A lysine on an exposed helix sits at the heart of this site on the target, a HicA family addiction module toxin from the Microgenomates group. More lysines flank it, and the helix turns into a short strand. The binder is a nanobody, numbered sequentially along its chain.

Target: MPKIPIVSAHKLIKVLKKKGFTLDHVSGSHHIFYHPEGKLRASVPVHKGRDLGKGITLSILKDAKITPEEFTKLLSN

Starting binder: QVQLVESGGGLVRPGGSLRLSCAASGSSISDYTMGWYRQAPGKQRELVARITEFRYATYADSVKGRFTISRDNAKNAVYLQMNSLKPEDTAVYYCNARNDIDPSLNYWGQGTQVTVSS

Modelled complex:
Amino acid sequence: MPKIPIVSAHKLIKVLKKKGFTLDHVSGSHHIFYHPEGKLRASVPVHKGRDLGKGITLSILKDAKITPEEFTKLLSN
Amino acid sequence: QVQLVESGGGLVRPGGSLRLSCAASGSSISDYTMGWYRQAPGKQRELVARITEFRYATYADSVKGRFTISRDNAKNAVYLQMNSLKPEDTAVYYCNARNDIDPSLNYWGQGTQVTVSS
């Protein structure tokens, strides 16, 4: 597994938005983000006070076409 | 609480230009996705343009190349430059602020009328 930091939904969403994603809608606990130019979709579970698991974080990054290396760089910005 | 006030609407001939402004107060817009929507009589409100806090902008197909959204976080303001206006752009234009993490934080202005007519 690639090594990535454990992050909150808030921090992951900020990275998605830095890559041009915007919120399309909310379905239950999932915030559905869309990137119109790349026709990409990312579904982020949002639960107050909880960090995302590494597995689900990596799955979201894969759907968003964001590498773990790029993710780490965008977190520090 | 974010309060939004639109201005800059008016009557203009086809091919003309207008610049809409949206002044925000109550809270900073720094963490909000800002947008312009419009509603013509008898039609549903539609997205015109949206700009994130990271200045990534998207546009409805009908306005691409003619309209430009921008934001100035220091002035707590959002703008819509509208060029090459057409009669079908006639509508009430609304400013919107929404938080993509907490969707309950979603605010609208009262709108400004834009009329494009010979």
């Amino acid at each position: 597994m690639p090594k990535i930091p454990i992050v909150s939904a808030h921090k992951l969403i900020k990275v998605l938005k830095k890559k041009g994603f915007t919120l399309d809608h909310v379905s239950g606990s999932h915030h559905i983000f869309y990137h119109p130019e790349g026709k990409l979709r990312a579904s982020v579970p949002v639960h107050k006070g909880r960090d995302l698991g590494k597995g689900i974080t990596l799955s979201i990054l894969k759907d968003a076409k964001i590498t773990p290396e790029e993710f780490t760089k965008l977190l520090s910005n | 609480q974010v309060q939004l006030v639109e201005s800059g609407g008016g009557l203009v001939r086809p091919g003309g230009s207008l610049r809409l402004s949206c002044a925000a107060s109550g809270s900073s817009i720094s963490d909000y996705t800002m947008g312009w929507y419009r509603q013509a009589p008898g039609k549903q409100r539609e997205l015109v343009a949206r700009i994130t806090e990271f200045r990534y902008a998207t546009y409805a197909d009908s306005v691409k190349g003619r309209f430009t959204i921008s934001r100035d976080n220091a002035k707590n303001a959002v703008y819509l430059q509208m060029n090459s206006l057409k009669p079908e752009d006639t509508a009430v234009y609304y400013c919107n602020a929404r938080n993509d993490i907490d969707p309950s934080l979603n605010y609208w202005g009262q709108g400004t009328q834009v009329t494009v007519s010979s």

All structures and outcomes here are computed, and none has been checked by experiment.

That lysine is the target's K17. At the start it takes a hydrogen bond from the binder's T33 and salt bridges from E53 and D100. The binder's CDR2 runs along target K18, G20 and T22 toward P36, while CDR3 covers H10, I13, L23, V26, H31 and F33. Every change is made to the binder and compared with the baseline, the best design so far.

## Variant 1

With T33V + F54S + I101L, the binder is predicted to bind much less readily. No reliable pose emerges, so any explanation rests on the old contacts. Valine in CDR1 lacks the hydroxyl that bonds to target K17, serine in CDR2 removes the ring lying against K17 and K18, and leucine reshapes the CDR3 contact with H10 and I13. Their effects cannot be separated.

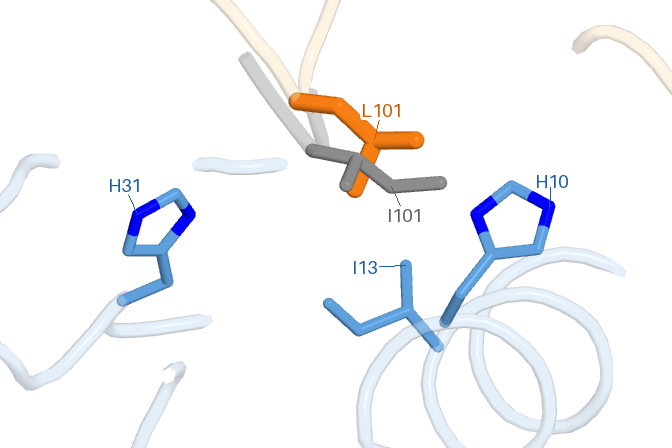
I101L near target H10, I13 and H31, with the old side chain gray, the new one orange and target residues blue. Here and below, any dashes link polar atoms that lie close in one sampled model; the text follows the consensus of the predictions, so the two can differ.

## Variant 2

Relative to the baseline, T33D + Y56E + R98Y greatly weakens the predicted association. The binder cannot be placed with confidence. Before the changes, T33 bonds to target K17, Y56 rests on G20, and R98 bonds to the L23 backbone. Adding acids near a lysine-rich helix sounds favorable, but charge may not make up for the lost ring and altered hydrogen bonding.

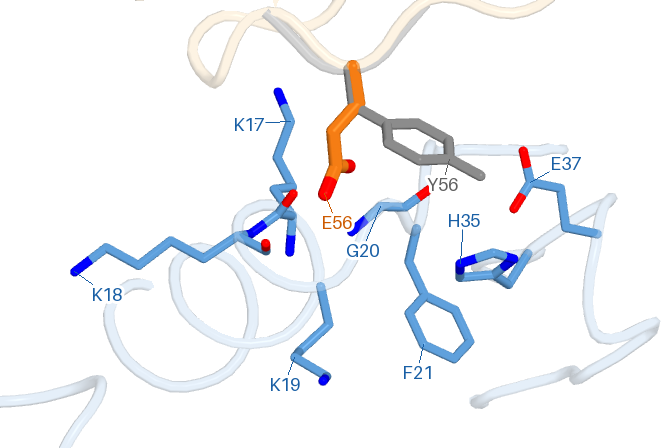
Y56E, laid onto the earlier design's pose, near target K18, K19, G20 and E37.

## Variant 3

The D100E change compromises predicted affinity. In the baseline, this CDR3 aspartate pairs with target K17, bonds to the L23 backbone and touches F33. Glutamate keeps the charge but carries it one carbon farther, and the pose becomes uncertain. The longer reach apparently fits poorly in this version of the binder.

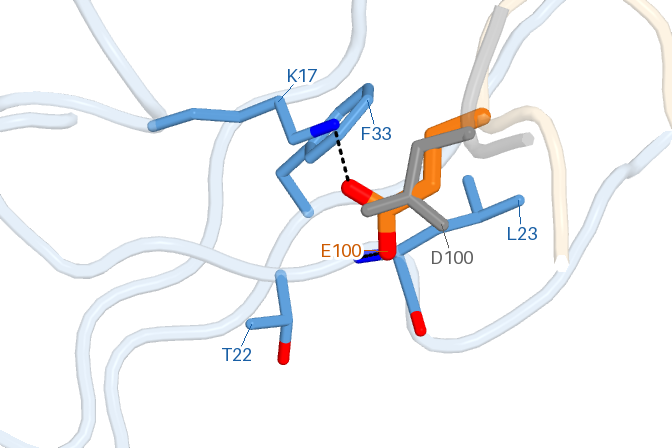
D100E among target K17, T22, L23 and F33.

## Variant 4

Next is E53D, which badly hurts predicted binding. The CDR2 glutamate forms salt bridges with target K14 and K17, and the shorter aspartate yields no dependable pose. Since the charge is unchanged, reach is the likely problem.

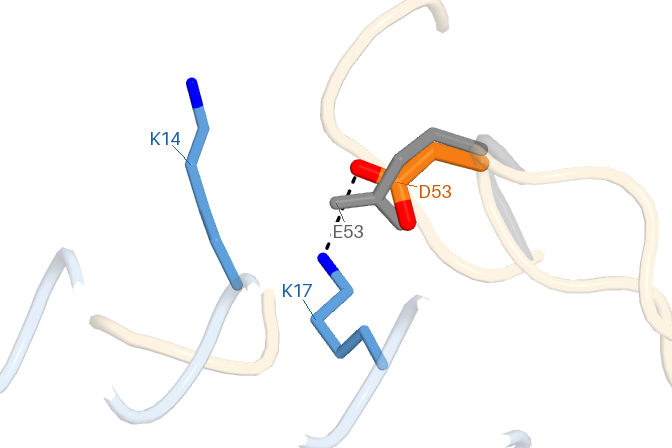
E53D beside target K14 and K17.

## Variant 5

With P103L, the binder is expected to bind more readily. Leucine meets the same target residues as proline, V26 and H31. Elsewhere, binder R50 slips off T22, T58 eases away from P36, and R98 loses its packing against L23. These contacts do not explain the gain, though leucine may cover the patch better or free the CDR3 backbone. P103L joins the baseline.

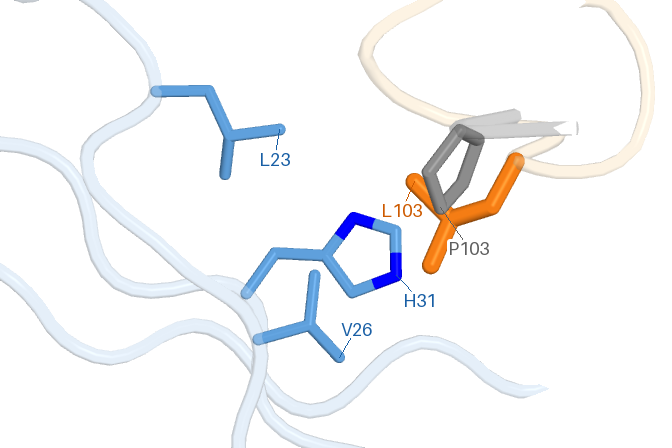
P103L near target L23, V26 and H31.

## Variant 6

Against the baseline, D102E leaves the predicted association about the same. The CDR3 aspartate has no lasting target contact, and glutamate only grazes K48. The position seems peripheral, and D102 stays.

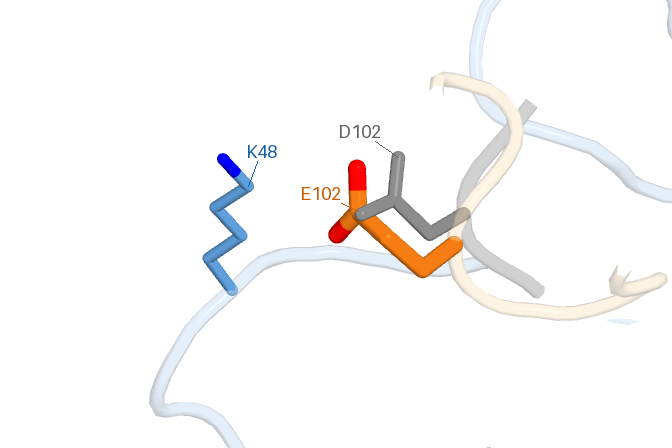
D102E and target K48.

## Variant 7

The R50L + F54Y + T58L combination boosts predicted affinity. All three lie in CDR2. L58 settles against target P36, which threonine only brushed, and L50 trades a faint contact with L23 for one with T22. Y54 stays against K17 and K18 but leaves K14. Binder Y56 gains target K19, while D31 and E53 lose their salt bridges to K14.

Better nonpolar contact, or one less positive charge facing a basic target, could account for the gain, but no single change can be credited. All three carry forward.

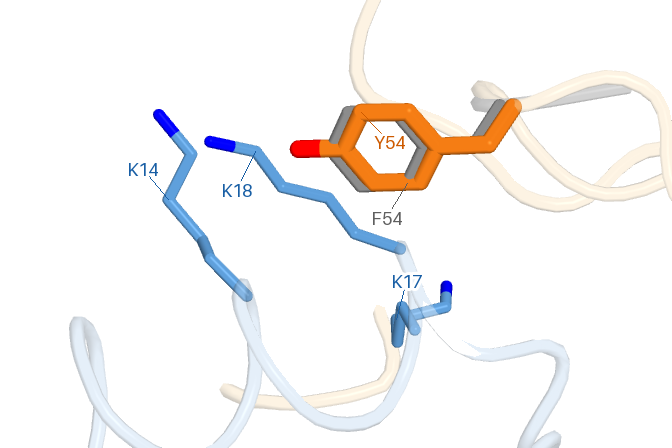
F54Y beside target K14, K17 and K18.

## Variant 8

Y56H makes little difference to predicted binding. Tyrosine bonds to the target's K18 backbone and lies across K18, K19 and G20. Histidine bonds to the K17 backbone instead and keeps K18 and G20, while binder T52 loses T22. A smaller ring seems able to do similar work at this turn. Y56 stays.

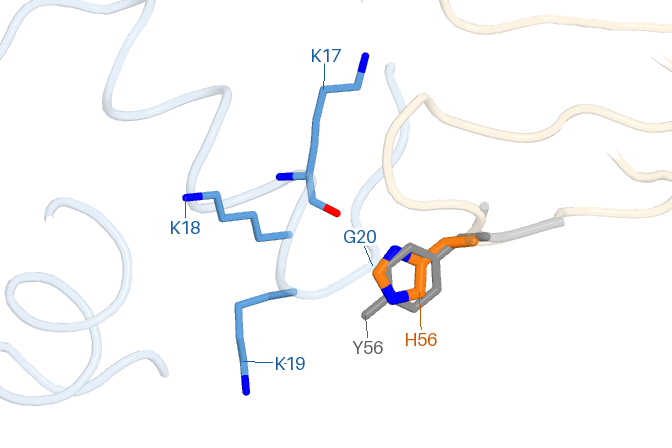
Y56H against target K17, K18, K19 and G20.

## Variant 9

Carrying L50I, the binder is predicted to bind about as before. Isoleucine makes fuller contact with target T22, which leucine only skims, yet the extra contact brings no clear benefit. The baseline keeps L50.

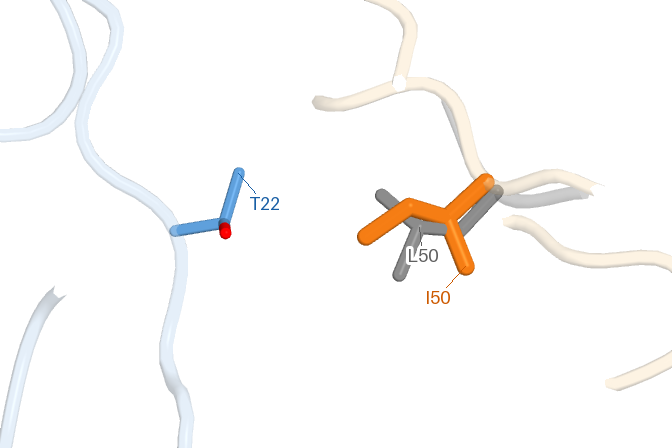
L50I next to target T22.

## Variant 10

On the current baseline, D100E strengthens the predicted association. Glutamate keeps the K17 salt bridge, gives up the contacts with target F33 and H31, and forms hydrogen bonds to T22 and the L23 backbone. Binder L103 shifts from V26 to L23, and T52 leaves T22.

The same change was unfavorable in variant 3, before positions 50, 54, 58 and 103 were altered. Those changes presumably let the longer side chain reach the strand, although which one matters is unknown. D100E is kept.

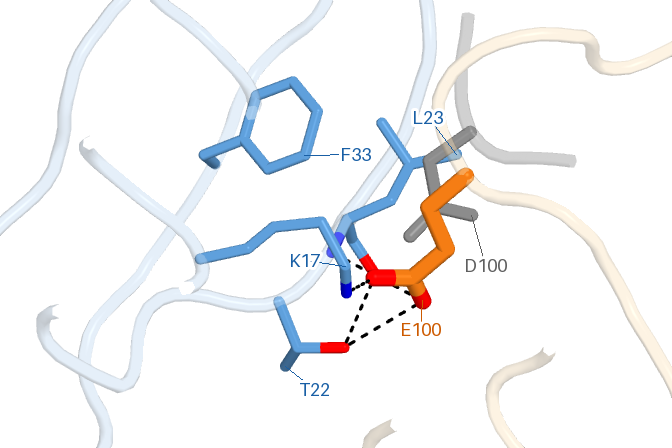
D100E with target K17, T22, L23 and F33.

## Variant 11

The Y54D + Y56N + I101Y combination severely compromises predicted affinity, and no trustworthy pose remains. It strips away the rings that cover the target from K17 to G20, and puts a bulky one where isoleucine fits against H10, I13 and K14. Either lost packing or crowding could be responsible. The baseline stands.

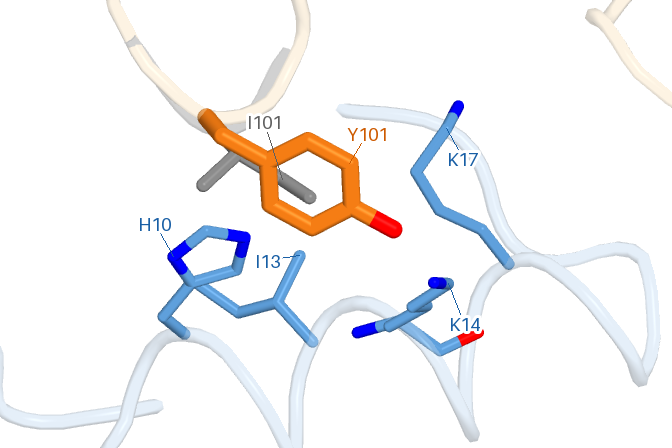
I101Y, laid onto the earlier design's pose, near target H10, I13, K14 and K17.

## Variant 12

Next comes L58Y, which helps predicted binding. Leucine touches only target P36. Tyrosine keeps that contact, extends to E37 and adds a hydrogen bond to the G20 backbone. A ring suits the flat face of proline, and the hydroxyl probably ties this loop contact to the turn after the helix. Y58 enters the baseline.

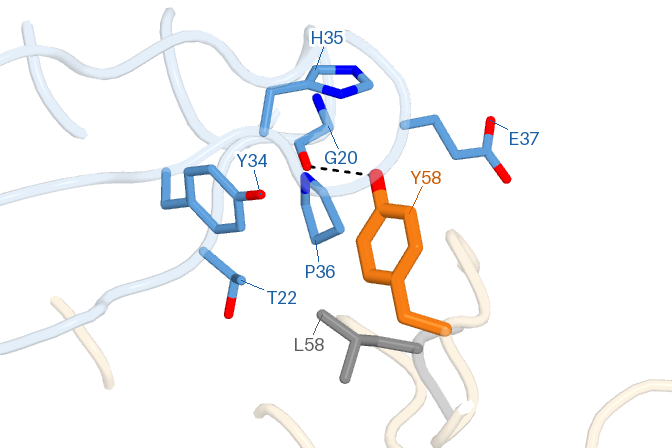
L58Y near target G20, P36 and E37.

## Variant 13

With I101R, the binder is expected to bind far less readily. The snug contact with target H10, I13 and K14 disappears, and arginine brings a positive charge close to K17. Binder T33 loses its bond to K17, while Y56 leaves K18 for H35. Repulsion and lost nonpolar contact together seem to shift the whole interface. I101 stays.

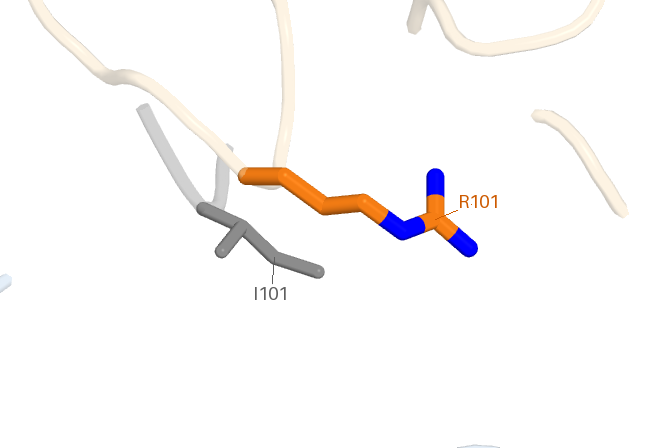
I101R, with the old binder laid onto the new pose and no target residue close enough to draw.

## Variant 14

Relative to the baseline, L50Q + E53Q + I101F sharply weakens the predicted association. The pose is too uncertain to read. Q53 cannot form the salt bridge to target K17, F101 puts a large ring in isoleucine's place on the helix, and Q50 makes a marginal contact near T22 polar. The first two look the likelier causes, but this variant isolates neither.

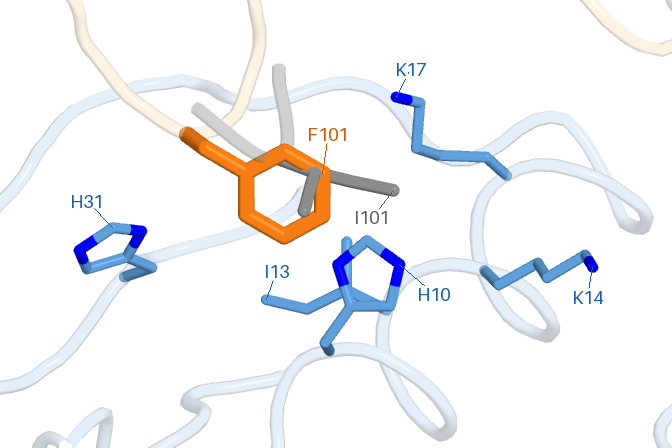
I101F near target H10, I13, K14, K17 and H31.

## Variant 15

The Y58W change lowers predicted affinity. Tryptophan keeps target P36 and E37 and also touches G20 and H35, but the hydrogen bond to the G20 backbone is gone. Broader contact apparently does not replace a well-placed hydroxyl, so Y58 remains.

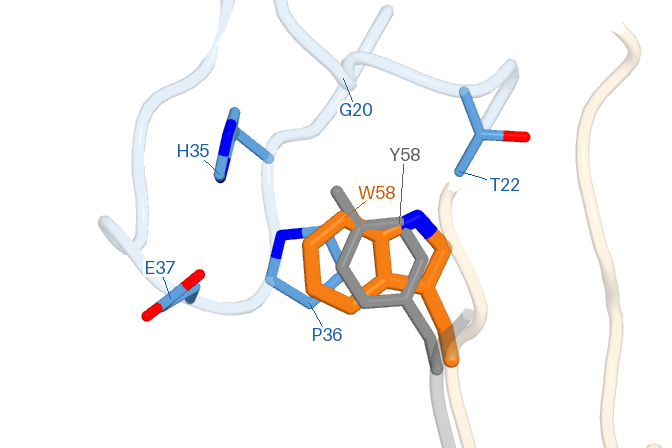
Y58W among target G20, H35, P36 and E37.

## Variant 16

Y56W leaves predicted binding roughly unchanged. Tryptophan preserves the bond to the target's K18 backbone and the contacts with K19 and G20, though it no longer lies against K18. As with histidine, another polar aromatic ring seems acceptable here. The baseline keeps tyrosine.

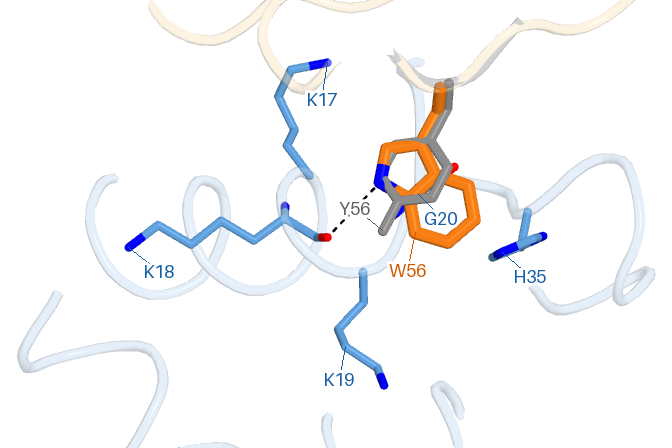
Y56W beside target K18, K19 and G20.

## Variant 17

Given Y56R, the binder is predicted to bind less readily. Arginine bonds to the backbone of target K18 and K19, but of tyrosine's packing only the G20 contact survives. Losing the ring and placing a positive charge beside lysines probably outweigh the added hydrogen bond. The change is dropped.

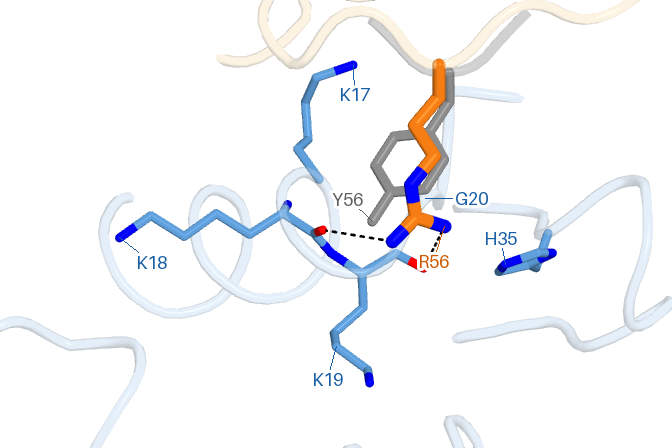
Y56R beside target K18, K19 and G20.

## Variant 18

Compared with the baseline, L50F + Y58R + I101V greatly weakens the predicted association. F50 rests against target T22, R58 keeps the G20 bond and P36 but loses E37, and the smaller V101 no longer reaches K14.

Binder E100 also loses its packing against K17 and its hold on T22, returning to H31 and F33, while L103 regains V26. This resembles the arrangement before variant 10. F50 may displace E100 from T22, but the three changes share the result, and none is kept.

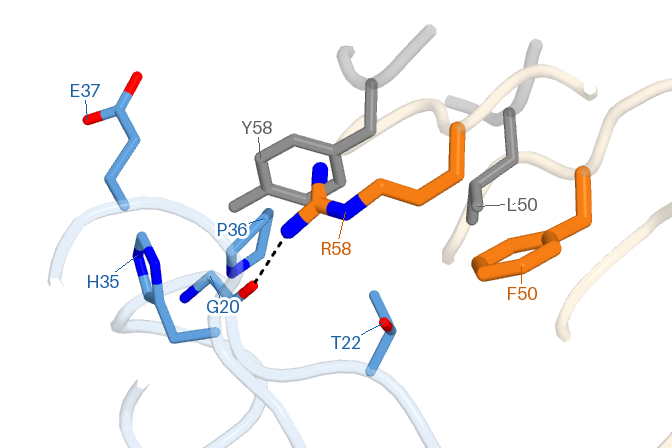
Y58R and L50F near target G20, T22, P36 and E37.

## What the target wants

The best design is variant 12, which differs from the start by R50L + F54Y + T58Y + D100E + P103L. Its predicted binding is far better, and its interface is modelled with confidence.

Final binder: QVQLVESGGGLVRPGGSLRLSCAASGSSISDYTMGWYRQAPGKQRELVALITEYRYAYYADSVKGRFTISRDNAKNAVYLQMNSLKPEDTAVYYCNARNEIDLSLNYWGQGTQVTVSS

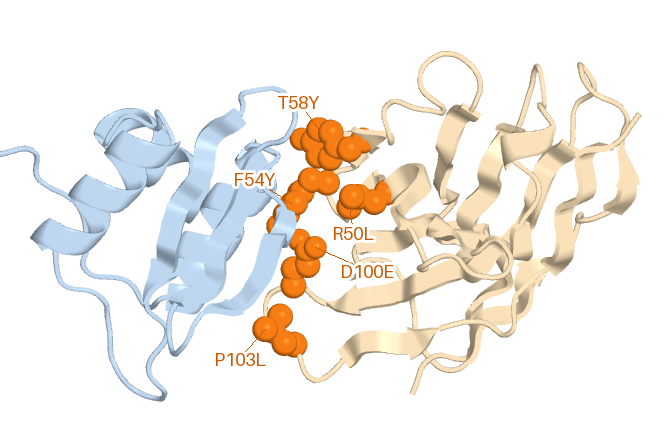
The whole final complex, with the target pale blue, the binder pale orange and the side chains that differ from the start as orange spheres.

The predictions favor surrounding target K17 with a hydroxyl at binder position 33 and acids at 53 and 100. Length matters as well as charge. Glutamate is preferred at 53, and at 100 it wins only in the later setting, where it also bonds to T22 and joins R98 in holding the L23 backbone.

Along the end of the helix and the neighboring loop, they favor aromatic rings. Y54 covers target K17 and K18, and position 56 accepts tyrosine, histidine or tryptophan over the turn at G20. Position 58 is choosier, with tyrosine best able to combine the G20 hydrogen bond with contact at P36 and E37.

In CDR3, they favor nonpolar side chains, with isoleucine at 101 against target H10, I13 and K14, and leucine at 103 against L23 and H31. Every variant replacing I101 fares much worse, though only arginine is tested alone. Position 50 takes leucine or isoleucine, and 102 takes either acid.

The computed results argue against arginine at 56 or 101 near the target's lysines, a shorter acid at 53, and tryptophan at 58. They also suggest caution in removing the CDR2 rings, even for acids that complement the target's charge.